Side-chain swaps in a minibinder against a PNPLA domain-containing protein

The target was a PNPLA domain-containing protein from the Telluria group.

Target sequence: MGTKRISLGLQGGGAFGAFGWGVLDRLLAEERLEIAAISGTSAGSVNAAVLADGYARGGGQQGARAALERFWHGLSATAAMISPVRLTPVDWAMGGTSLATSPGYQLMQLFAGLLAPPASPLSMNPLIPVLASLIDFERVRACEEIDLFIPATNIRSGKGRIFRRAELDARMIAASACLPYVFAPVVIDGEAYWDGSFVGNPSLSPLVKDGPADIVIVQNNPVARPGLPMTMSDVQSRTSEIAFNVAFVREVASIRHLGGLPDAEDNDRVHAAAVRLHLISGNETLQQLDLSSKFNTELPFLLRLRALGVETAERWLARNLDRIGRMSTMDPVPVHEAELLTGTGD

Starting binder sequence: SDLATYEAIGYARFIKSMLALALSGVDEENFKIFVKVLRAFVDKIGPYIPKEYYDELKKLIEELKNAKPEEREKVARKIIEVLDKVEEDLIKRL

Predicted starting complex, target first:
């Protein structure tokens, strides 16, 4: 059995990026898979950069696994020392996933909606120096074996910009992960950016054009939730989840539409027709977690999400590894998009 | 520019918060990571502050890195004192 080359599409989701870590850890351990291109958005952009850093450090895909583990431990250790948003004893007694009773989380929510940047404790973007200290971007830029595509949203134009591997530094990753209600915008070359999820979560078009035809998407962003948001910050978080899912669903639908067209003389149609889409999703479990859980950086919680990611990828590979290179395994257009198109929501 | 000055003030305030939180009980392995991250934050504001303050902060962070656990609070307070002066200087520019 030869090595199968794949593209990865990595969604964001704050701390839910640790689910993505678990999926990546299992995929990188699979000797029959070779990761050749990654489009990563928000937390997915962080995982993509860390993966390339570790790959270039030495050991290839096993070096990437070591780097992901080191990064997530280092991120949790950093947050333990500098974040005011921590679990309380009550939160730990209730399972250690929700920040709902945390004074730091409650204060963050209060101030995020009320303060202008000069007076806000979030008048800057702390991800830039944190990412610069935890990731070697010279190695990321040197990793020619893996193409990287990192979207961010230009605030003034409303359009996406794709940063490529050779230009990446901590600013581009922080820009991709810059939720407007949490962080100050990131300025790159005189333009201000917010989180890339508004324009693609992940952005699949660069993978269709430039990556291997098998695109494995790692879904971290919750689709549905059982409860209602009760605070303004929770409303902002849920609104973003909805918008990021709509962006994802519409991009998948566009690729499938182009690939289904009978005249394949257009290069875009030929590329889309050759693409096979695959989905590894944590949605069943992640959508049951509280909205505040995306801000939970406690190591035990991140390790639980990683374990879920490993288990999910293991089940997916057991069922689908032989189908890579042969057929799409991702289900048809989600029901909620079909309802939007027809106006017949039940 | 005024936007860059506001950002630098934000970083200075955040660094002071980092130091206050870190003094409340950090194991030795996590402390090494903390010092590395602290230096990256200070380097972020370095271009916007007088060289003598930036050089003093770098010296004090190296002193913090090498300090015994019982001495860390004293060194951190010195860093906070320099950052207070940095913040005052930045605010004057507005």
């Amino acid at each position: 059995m030869g090595t199968k080359r794949i593209s990865l599409g990595l969604q964001g989701g704050g701390a839910f990026g640790a689910f993505g870590w678990g999926v990546l850890d299992r995929l990188l351990a699979e000797e029959r898979l070779e990761i050749a291109a990654i489009s990563g958005t928000s937390a997915g952009s962080v995982n993509a950069a860390v993966l390339a850093d570790g790959y270039a450090r030495g050991g290839g895909q096993q070096g990437a696994r070591a780097a992901l583990e080191r990064f997530w431990h280092g991120l949790s250790a950093t947050a333990a020392m500098i974040s005011p948003v921590r679990l309380t004893p009550v939160d730990w007694a209730m399972g250690g996933t929700s920040l709902a009773t945390s004074p730091g989380y409650q204060l963050m929510q209060l101030f995020a909606g009320l303060l202008a940047p000069p007076a806000s404790p979030l008048s800057m973007n702390p991800l830039i120096p944190v990412l610069a200290s935890l990731i070697d971007f010279e190695r990321v830029r040197a990793c020619e074996e893996i193409d990287l595509f990192i979207p961010a949203t230009n605030i003034r134009s409303g359009k996406g910009r794709i940063f490529r591997r050779a230009e990446l530094d901590a600013r581009m990753i922080a820009a991709s992960a810059c939720l407007p209600y949490v962080f100050a915008p990131v300025v790159i070359d005189g333009e201000a950016y917010w989180d890339g999820s508004f324009v693609g979560n992940p952005s699949l078009s660069p993978l269709v054009k430039d990556g291997p035809a098998d695109i494995v998407i790692v879904q971290n962003n919750p689709v549905a939730r059982p409860g209602l948001p009760m605070t303004m910050s929770d409303v902002q978080s849920r609104t973003s989840e909805i918008a990021f899912n709509v962006a994802f669903v519409r991009e998948v639908a566009s690729i499938r539409h182009l690939g289904g067209l009978p005249d394949a003389e257009d290069n875009d149609r030929v590329h889309a027709a050759a693409v096979r889409l695959h989905l590894i999703s944590g949605n069943e479990t992640l959508q049951q977690l509280d909205l505040s859980s995306k801000f939970n950086t406690e190591l035990p919680f991140l390790l639980r999400l990683r374990a879920l990611g490993v288990e999910t990828a293991e089940r997916w590979l057991a069922r689908n590894l032989d189908r890579i290179g042969r057929m799409s395994t991702m289900d048809p257009v989600p029901v909620h998009e079909a309802e939007l198109l027809t106006g017949t929501g039940d | 520019s005024d936007l860059a000055t506001y950002e630098a003030i934000g970083y200075a305030r955040f660094i002071k918060s980092m130091l206050a939180l870190a003094l409340s009980g950090v194991d030795e392995e996590n402390f090494k990571i903390f010092v590395k991250v602290l230096r990256a934050f200070v380097d972020k504001i370095g271009p916007y502050i007088p060289k003598e303050y930036y050089d003093e902060l770098k010296k004090l962070i190296e002193e913090l890195k090498n300090a015994k656990p019982e001495e860390r609070e004293k060194v951190a307070r010195k860093i906070i004192e320099v950052l207070d002066k940095v913040e005052e200087d930045l605010i004057k520019r507005l």

All structures and effects on binding described here were inferred by computation, and none was measured.

1. The first step put tryptophan in place of Phe14, a residue in the binder's first helix that rested against target Ile82, Met124 and Pro126. The swap was expected to reduce affinity sharply, and the starting design remained the parent sequence. No reliable binding geometry emerged, possibly because the larger ring could not be accommodated among the surrounding side chains.

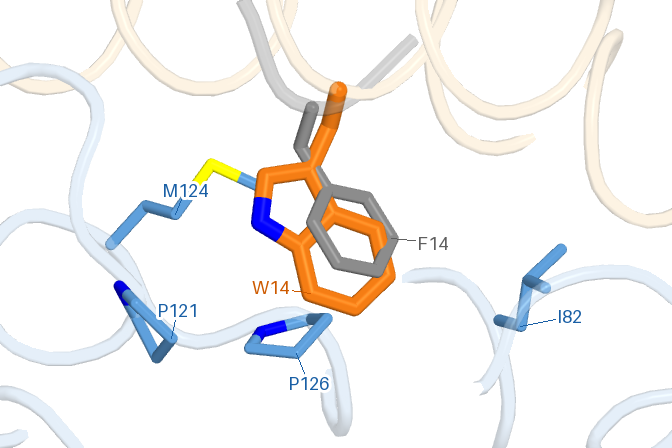
Tryptophan (orange) in place of binder Phe14 (gray), with target Ile82, Pro121, Met124 and Pro126 in blue. Dashes in these pictures mark polar contacts in a single prediction; the text follows the consensus of the predictions, so the two can differ.

2. The binder's second helix received glycine in place of Asn30, serine in place of Ala40 and glutamate in place of Phe41. On the target, Asn30 had touched Ala77, Ala40 had touched Pro129, and Phe41 had covered Pro126, Pro129 and Val130. Together the swaps were expected to reduce affinity greatly. The variant could not be placed with confidence; a charge facing nonpolar residues or a helix loosened by glycine may have been responsible.

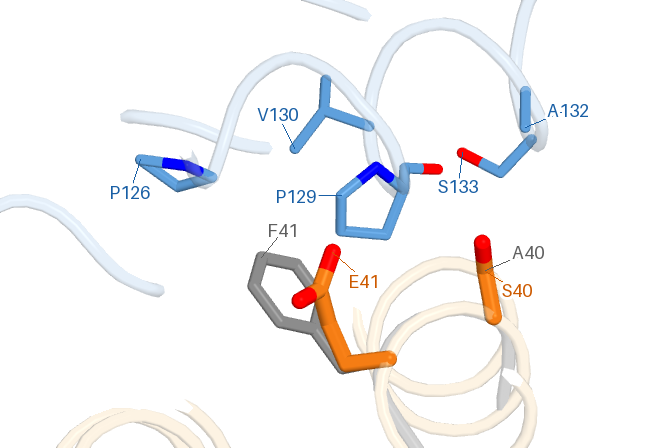
Glutamate in place of Phe41 and serine in place of Ala40, overlaid on the parent pose near target Pro126, Pro129 and Val130.

3. Valine in place of Tyr6 was paired with tryptophan in place of Glu7, both in the first helix. Tyr6 had grazed target Pro118 and Ser123, while Glu7 had lain against target Met124. A large reduction in affinity was expected. With no dependable model of the complex, the contacts offered no explanation.

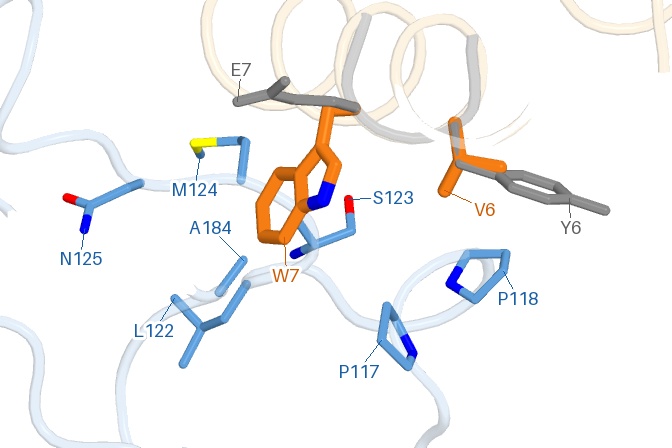
Valine in place of Tyr6 and tryptophan in place of Glu7, overlaid on the parent pose near target Pro118, Ser123 and Met124.

4. This step introduced histidine in place of Ile33, leucine in place of Phe34 and methionine in place of Phe41, all in the second helix. Ile33 and Phe34 had met target Met81, and Phe41 had met target Pro126, Pro129 and Val130. The combination was expected to reduce affinity severely. Its binding mode was uncertain, perhaps because so much of the helix's nonpolar face had been reshaped at once.

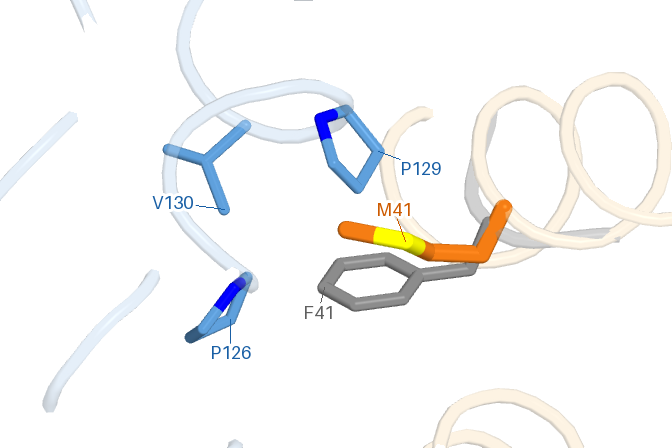
Methionine in place of Phe41, overlaid on the parent pose beside target Pro126, Pro129 and Val130.

5. Asparagine in place of Tyr11 and leucine in place of Phe14 altered the first helix, and aspartate in place of Val26 the following loop. Tyr11 had contacted target Met124, Asn125 and Pro129 and hydrogen-bonded to the Asn125 backbone. Phe14 had touched target Ile82, Met124 and Pro126, and Val26 target Met81. Expected affinity was greatly reduced, and no convincing complex formed in the model. Smaller side chains probably covered less of the target loop, and aspartate is a poor partner for methionine, but these effects were not separated.

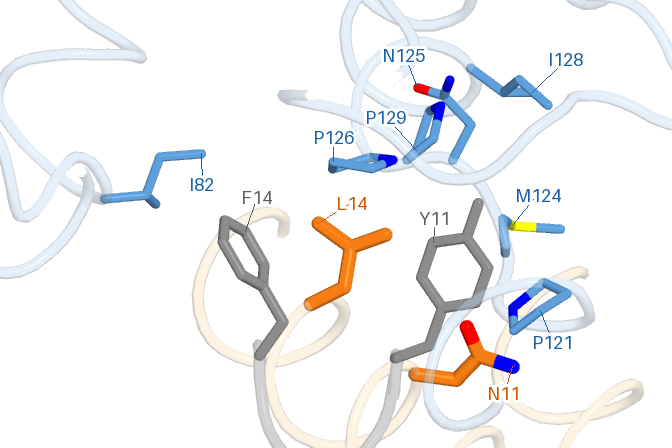
Asparagine in place of Tyr11 and leucine in place of Phe14, with target Ile82, Met124, Asn125, Pro126 and Pro129.

6. The next variant carried alanine in place of Leu21, valine in place of Asn30 and tyrosine in place of Phe41. The loop residue Leu21 had touched target Ile82, Asn30 target Ala77, and Phe41 the target patch around Pro129. These swaps were expected to reduce affinity substantially. The new contacts could not be established, although a lost nonpolar contact or a buried hydroxyl could have contributed.

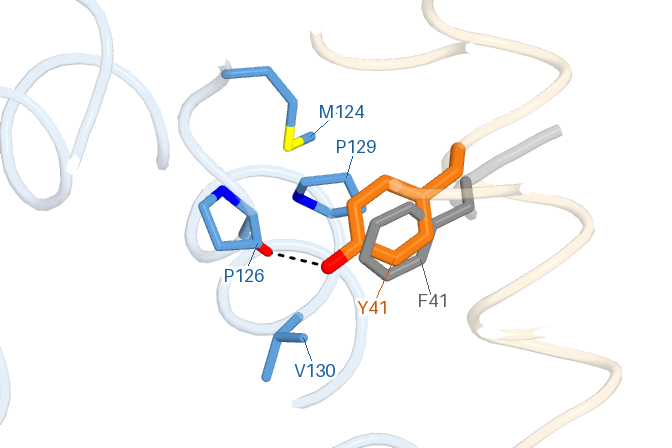
Tyrosine in place of Phe41, with target Met124, Pro126, Pro129 and Val130.

7. Threonine in place of Ile33 and aspartate in place of Phe34 changed neighbouring residues that had leaned on target Met81. The pair was expected to reduce affinity by a wide margin. No trustworthy pose was found, plausibly because polar groups, especially a carboxylate, are costly to strip of water against a methionine.

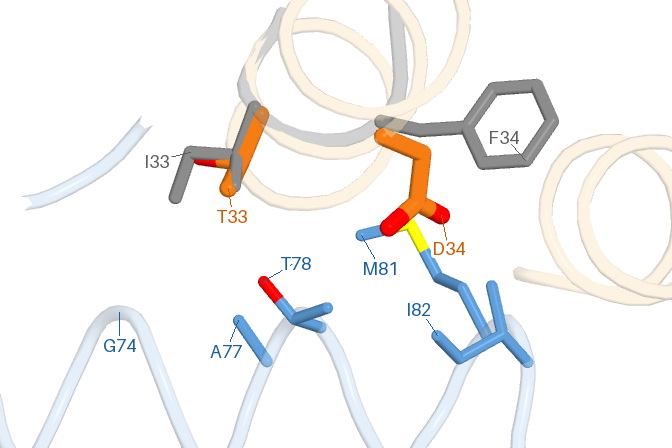
Threonine in place of Ile33 and aspartate in place of Phe34, overlaid on the parent pose near target Thr78, Met81 and Ile82.

8. Arginine in place of Leu21 came with phenylalanine in place of Ile33, where the old residues had touched target Ile82 and Met81, respectively. This step was expected to enhance affinity, and both swaps entered the parent sequence. Arg21 lay along target Met81 and hydrogen-bonded to its backbone, while Phe33 reached target Gly74, Ala77 and Leu134. The ring probably suited the space left by the small glycine and alanine, though this step alone could not apportion the gain.

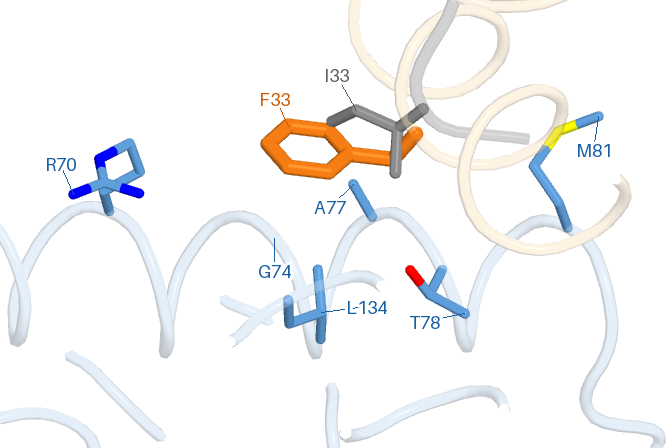
Phenylalanine in place of Ile33, with target Gly74, Ala77, Met81 and Leu134.

9. Phenylalanine in place of Arg13, in the first helix, joined histidine in place of Lys36 and leucine in place of Ala40, in the second. Arg13 had brushed target Leu122, Lys36 had touched target Ser133 and hydrogen-bonded to its backbone, and Ala40 had sat against target Pro129 and Ser133. The set was expected to reduce affinity steeply. The binder's placement became unreliable; leucine may have crowded a close approach, or histidine may have been too short for the hydrogen bond.

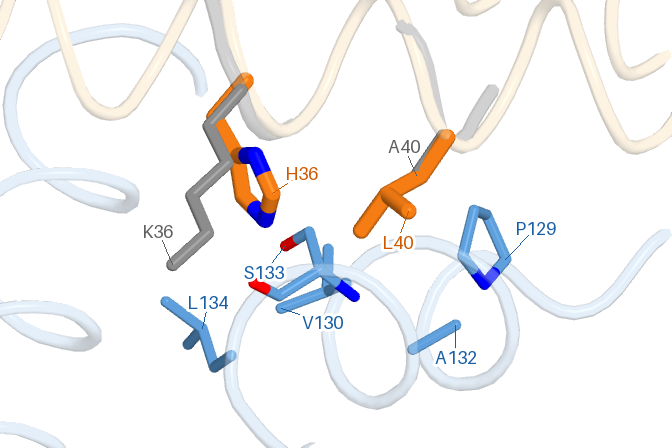
Leucine in place of Ala40 and histidine in place of Lys36, overlaid on the parent pose near target Pro129 and Ser133.

10. Serine in place of Phe41 removed the ring that had covered target Pro126, Pro129 and Val130. The swap was expected to enhance affinity and was carried forward. Ser41 only skimmed target Pro129, but binder Leu3, Tyr6 and Val37 gained contacts with target Val187, Leu122 and Val130, respectively. Binder Tyr11 lost its contact and hydrogen bond with target Asn125, and Lys36 its bond to target Ser133. A small residue may have let the binder settle differently; the earlier replacements here had all been larger and accompanied by other swaps.

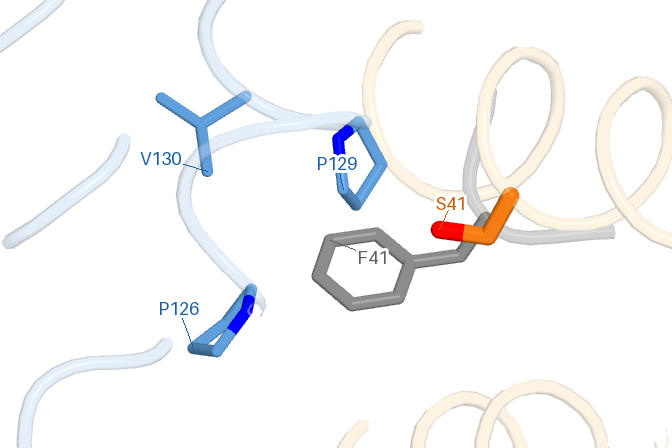
Serine in place of Phe41, with target Pro126, Pro129 and Val130.

11. Tryptophan in place of Phe14 was combined with lysine in place of Asn30 and arginine in place of Lys78. Phe14 had contacted target Met124, Pro126 and Pro129, and Asn30 target Ala77 and Met81; Lys78, in the fourth helix, had no persistent target partner. The result was an expected reduction in affinity, so the parent sequence stood. Trp14 added target Ile82, Lys30 added target Ala80, Arg78 stayed unengaged, and Tyr11 regained its bond to target Asn125. These added contacts did not explain the decline.

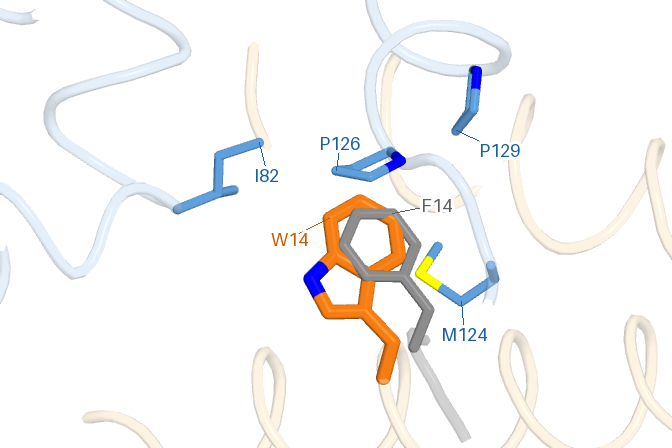
Tryptophan in place of Phe14, with target Ile82, Met124, Pro126 and Pro129.

12. Isoleucine in place of Val37 enlarged a second-helix residue that had nestled against target Thr78 and Val130. This single added carbon was expected to reduce affinity drastically. The lack of a credible pose suggested that the site had little room to spare.

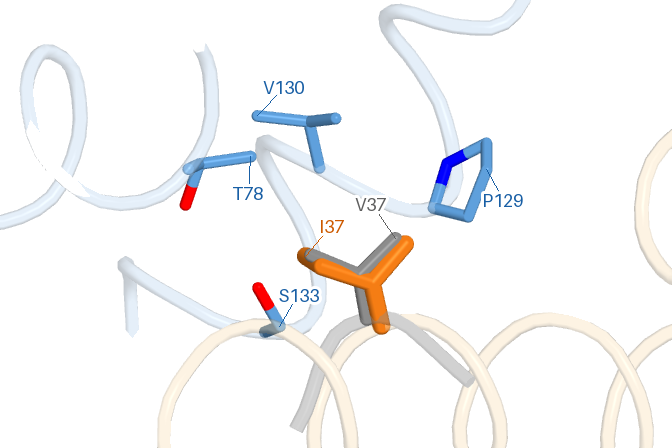
Isoleucine in place of Val37, with target Thr78, Pro129, Val130 and Ser133.

13. Tyrosine in place of Phe33 added a hydroxyl to the ring lying on target Gly74, Ala77 and Leu134. Affinity was expected to be much reduced. The bound arrangement was unresolved, and the hydroxyl may have clashed or been buried without a hydrogen-bond partner.

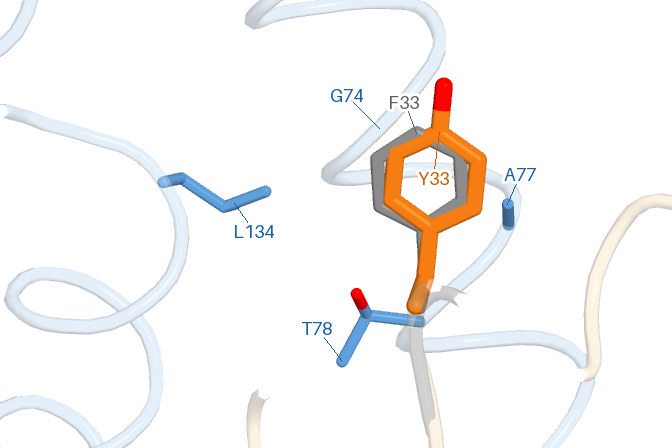
Tyrosine in place of Phe33, with target Gly74, Ala77, Thr78 and Leu134.

14. Isoleucine in place of Phe33 returned the starting residue to the position facing target Gly74, Ala77 and Leu134. The reversal was expected to reduce affinity strongly. Ile33 touched target Gly74 and Thr78 but not Ala77 or Leu134. This isolated swap implied that the ring's reach mattered, and that it had probably contributed in step 8.

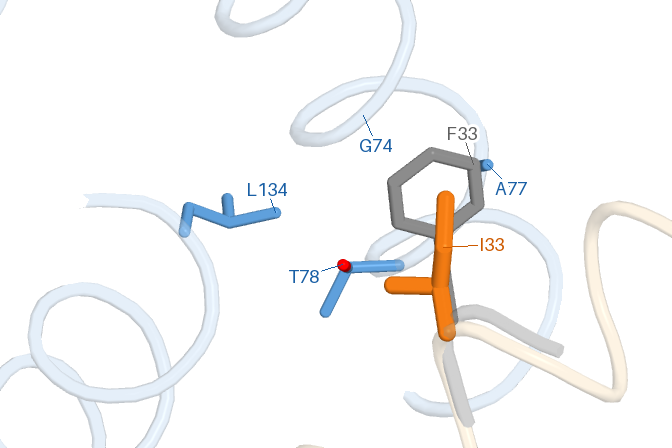
Isoleucine in place of Phe33, with target Gly74, Ala77, Thr78 and Leu134.

15. Glutamate in place of Ala4, tryptophan in place of Phe14 and serine in place of Lys92 were made together. Phe14 had touched target Met124, Pro126 and Pro129, whereas Ala4 and Lys92, in the first and fourth helices, had made no lasting target contact. The combination was expected to enhance affinity and became the parent sequence. Glu4 and Ser92 remained unengaged, and Trp14 extended to target Ile82. Tyr11 recovered its contact and backbone bond with target Asn125, and Val37 gained target Pro129. Tryptophan may have bridged the target's helix and loop, perhaps using room unavailable in step 1, when binder Phe41 was present. Yet it had made the same contacts in step 11, so the accompanying swaps evidently mattered, and it could not be credited alone.

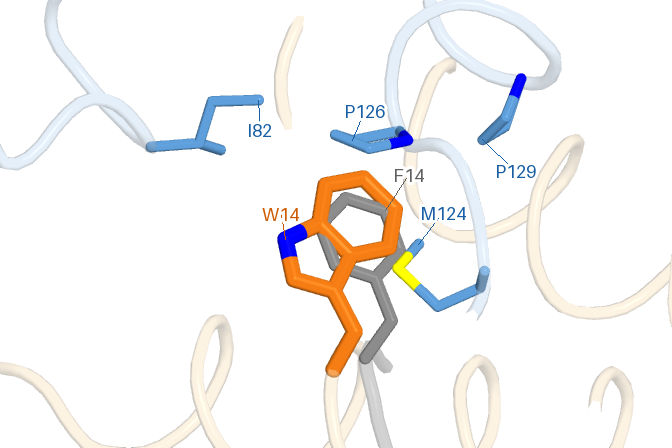
Tryptophan in place of Phe14, beside target Ile82, Met124, Pro126 and Pro129.

16. Lysine in place of Glu7 reversed the charge of a residue in light contact with target Leu122 and Met124. The swap was expected to reduce affinity greatly and yielded no well-defined complex. Such faint contacts did not account for the loss, although altered electrostatics might have played a part.

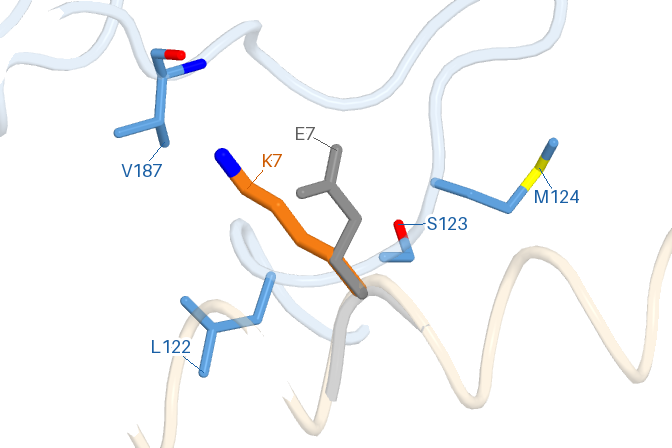
Lysine in place of Glu7, overlaid on the parent pose near target Leu122, Ser123, Met124 and Val187.

17. Serine in place of Gly10 accompanied serine in place of Phe33. Gly10, in the first helix, had just reached target Met124, and Phe33 had spanned target Gly74, Ala77 and Leu134. A severe reduction in affinity was expected. No firm contacts could be assigned; loss of the ring was a likely cause given step 14, but crowding by Ser10 was not excluded.

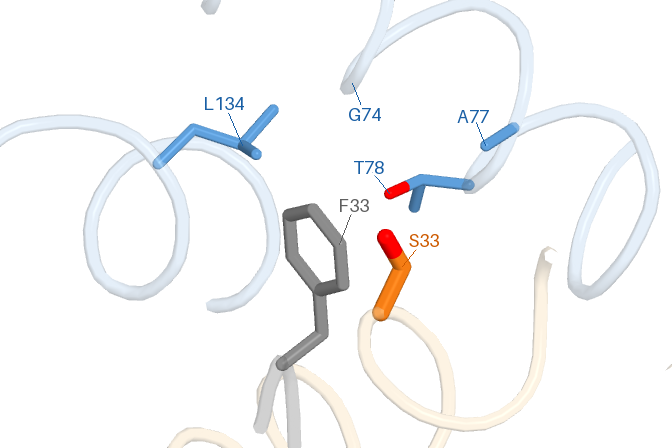
Serine in place of Phe33, with target Gly74, Ala77, Thr78 and Leu134.

The best design came from step 15 and carried Glu4, Trp14, Arg21, Phe33, Ser41 and Ser92. Together these swaps were expected to enhance affinity greatly over the starting binder, and the interface was predicted with confidence.

Final binder sequence: SDLETYEAIGYARWIKSMLARALSGVDEENFKFFVKVLRASVDKIGPYIPKEYYDELKKLIEELKNAKPEEREKVARKIIEVLDKVEEDLISRL

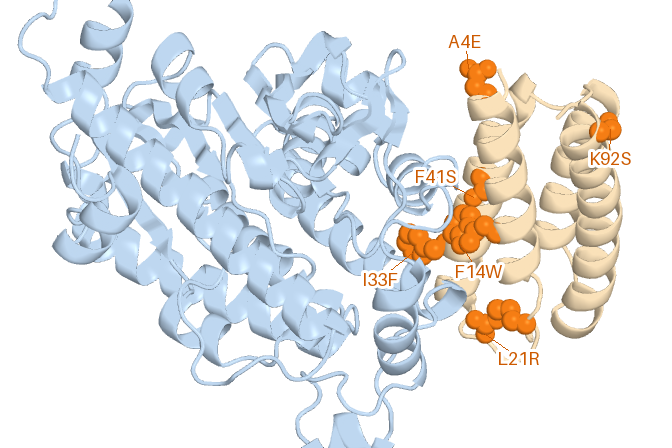
The final complex, with the target in pale blue, the binder in pale orange and side chains that differ from the start as orange spheres.

The predictions favoured a largely nonpolar binder face fitted closely to the target's helices and the loop around its Met124. Single swaps gave the clearest preferences: phenylalanine at binder position 33 against target Gly74, Ala77 and Leu134; a compact valine at 37 against target Thr78, Pro129 and Val130; and a small serine, rather than phenylalanine, at 41. In the favoured design, binder Tyr11 and Arg21 also combined packing with hydrogen bonds to the target backbone, while Met18, Val26 and Phe34 covered target Met81 and Ile82. Position 14 held an aromatic ring in every parent sequence, with tryptophan favoured in only one combination. The predictions disfavoured tyrosine or isoleucine at 33, isoleucine at 37 and lysine at 7. Less certainly, because those swaps came in groups, they argued against a bulky residue at 40 and acidic side chains facing the target's nonpolar patches.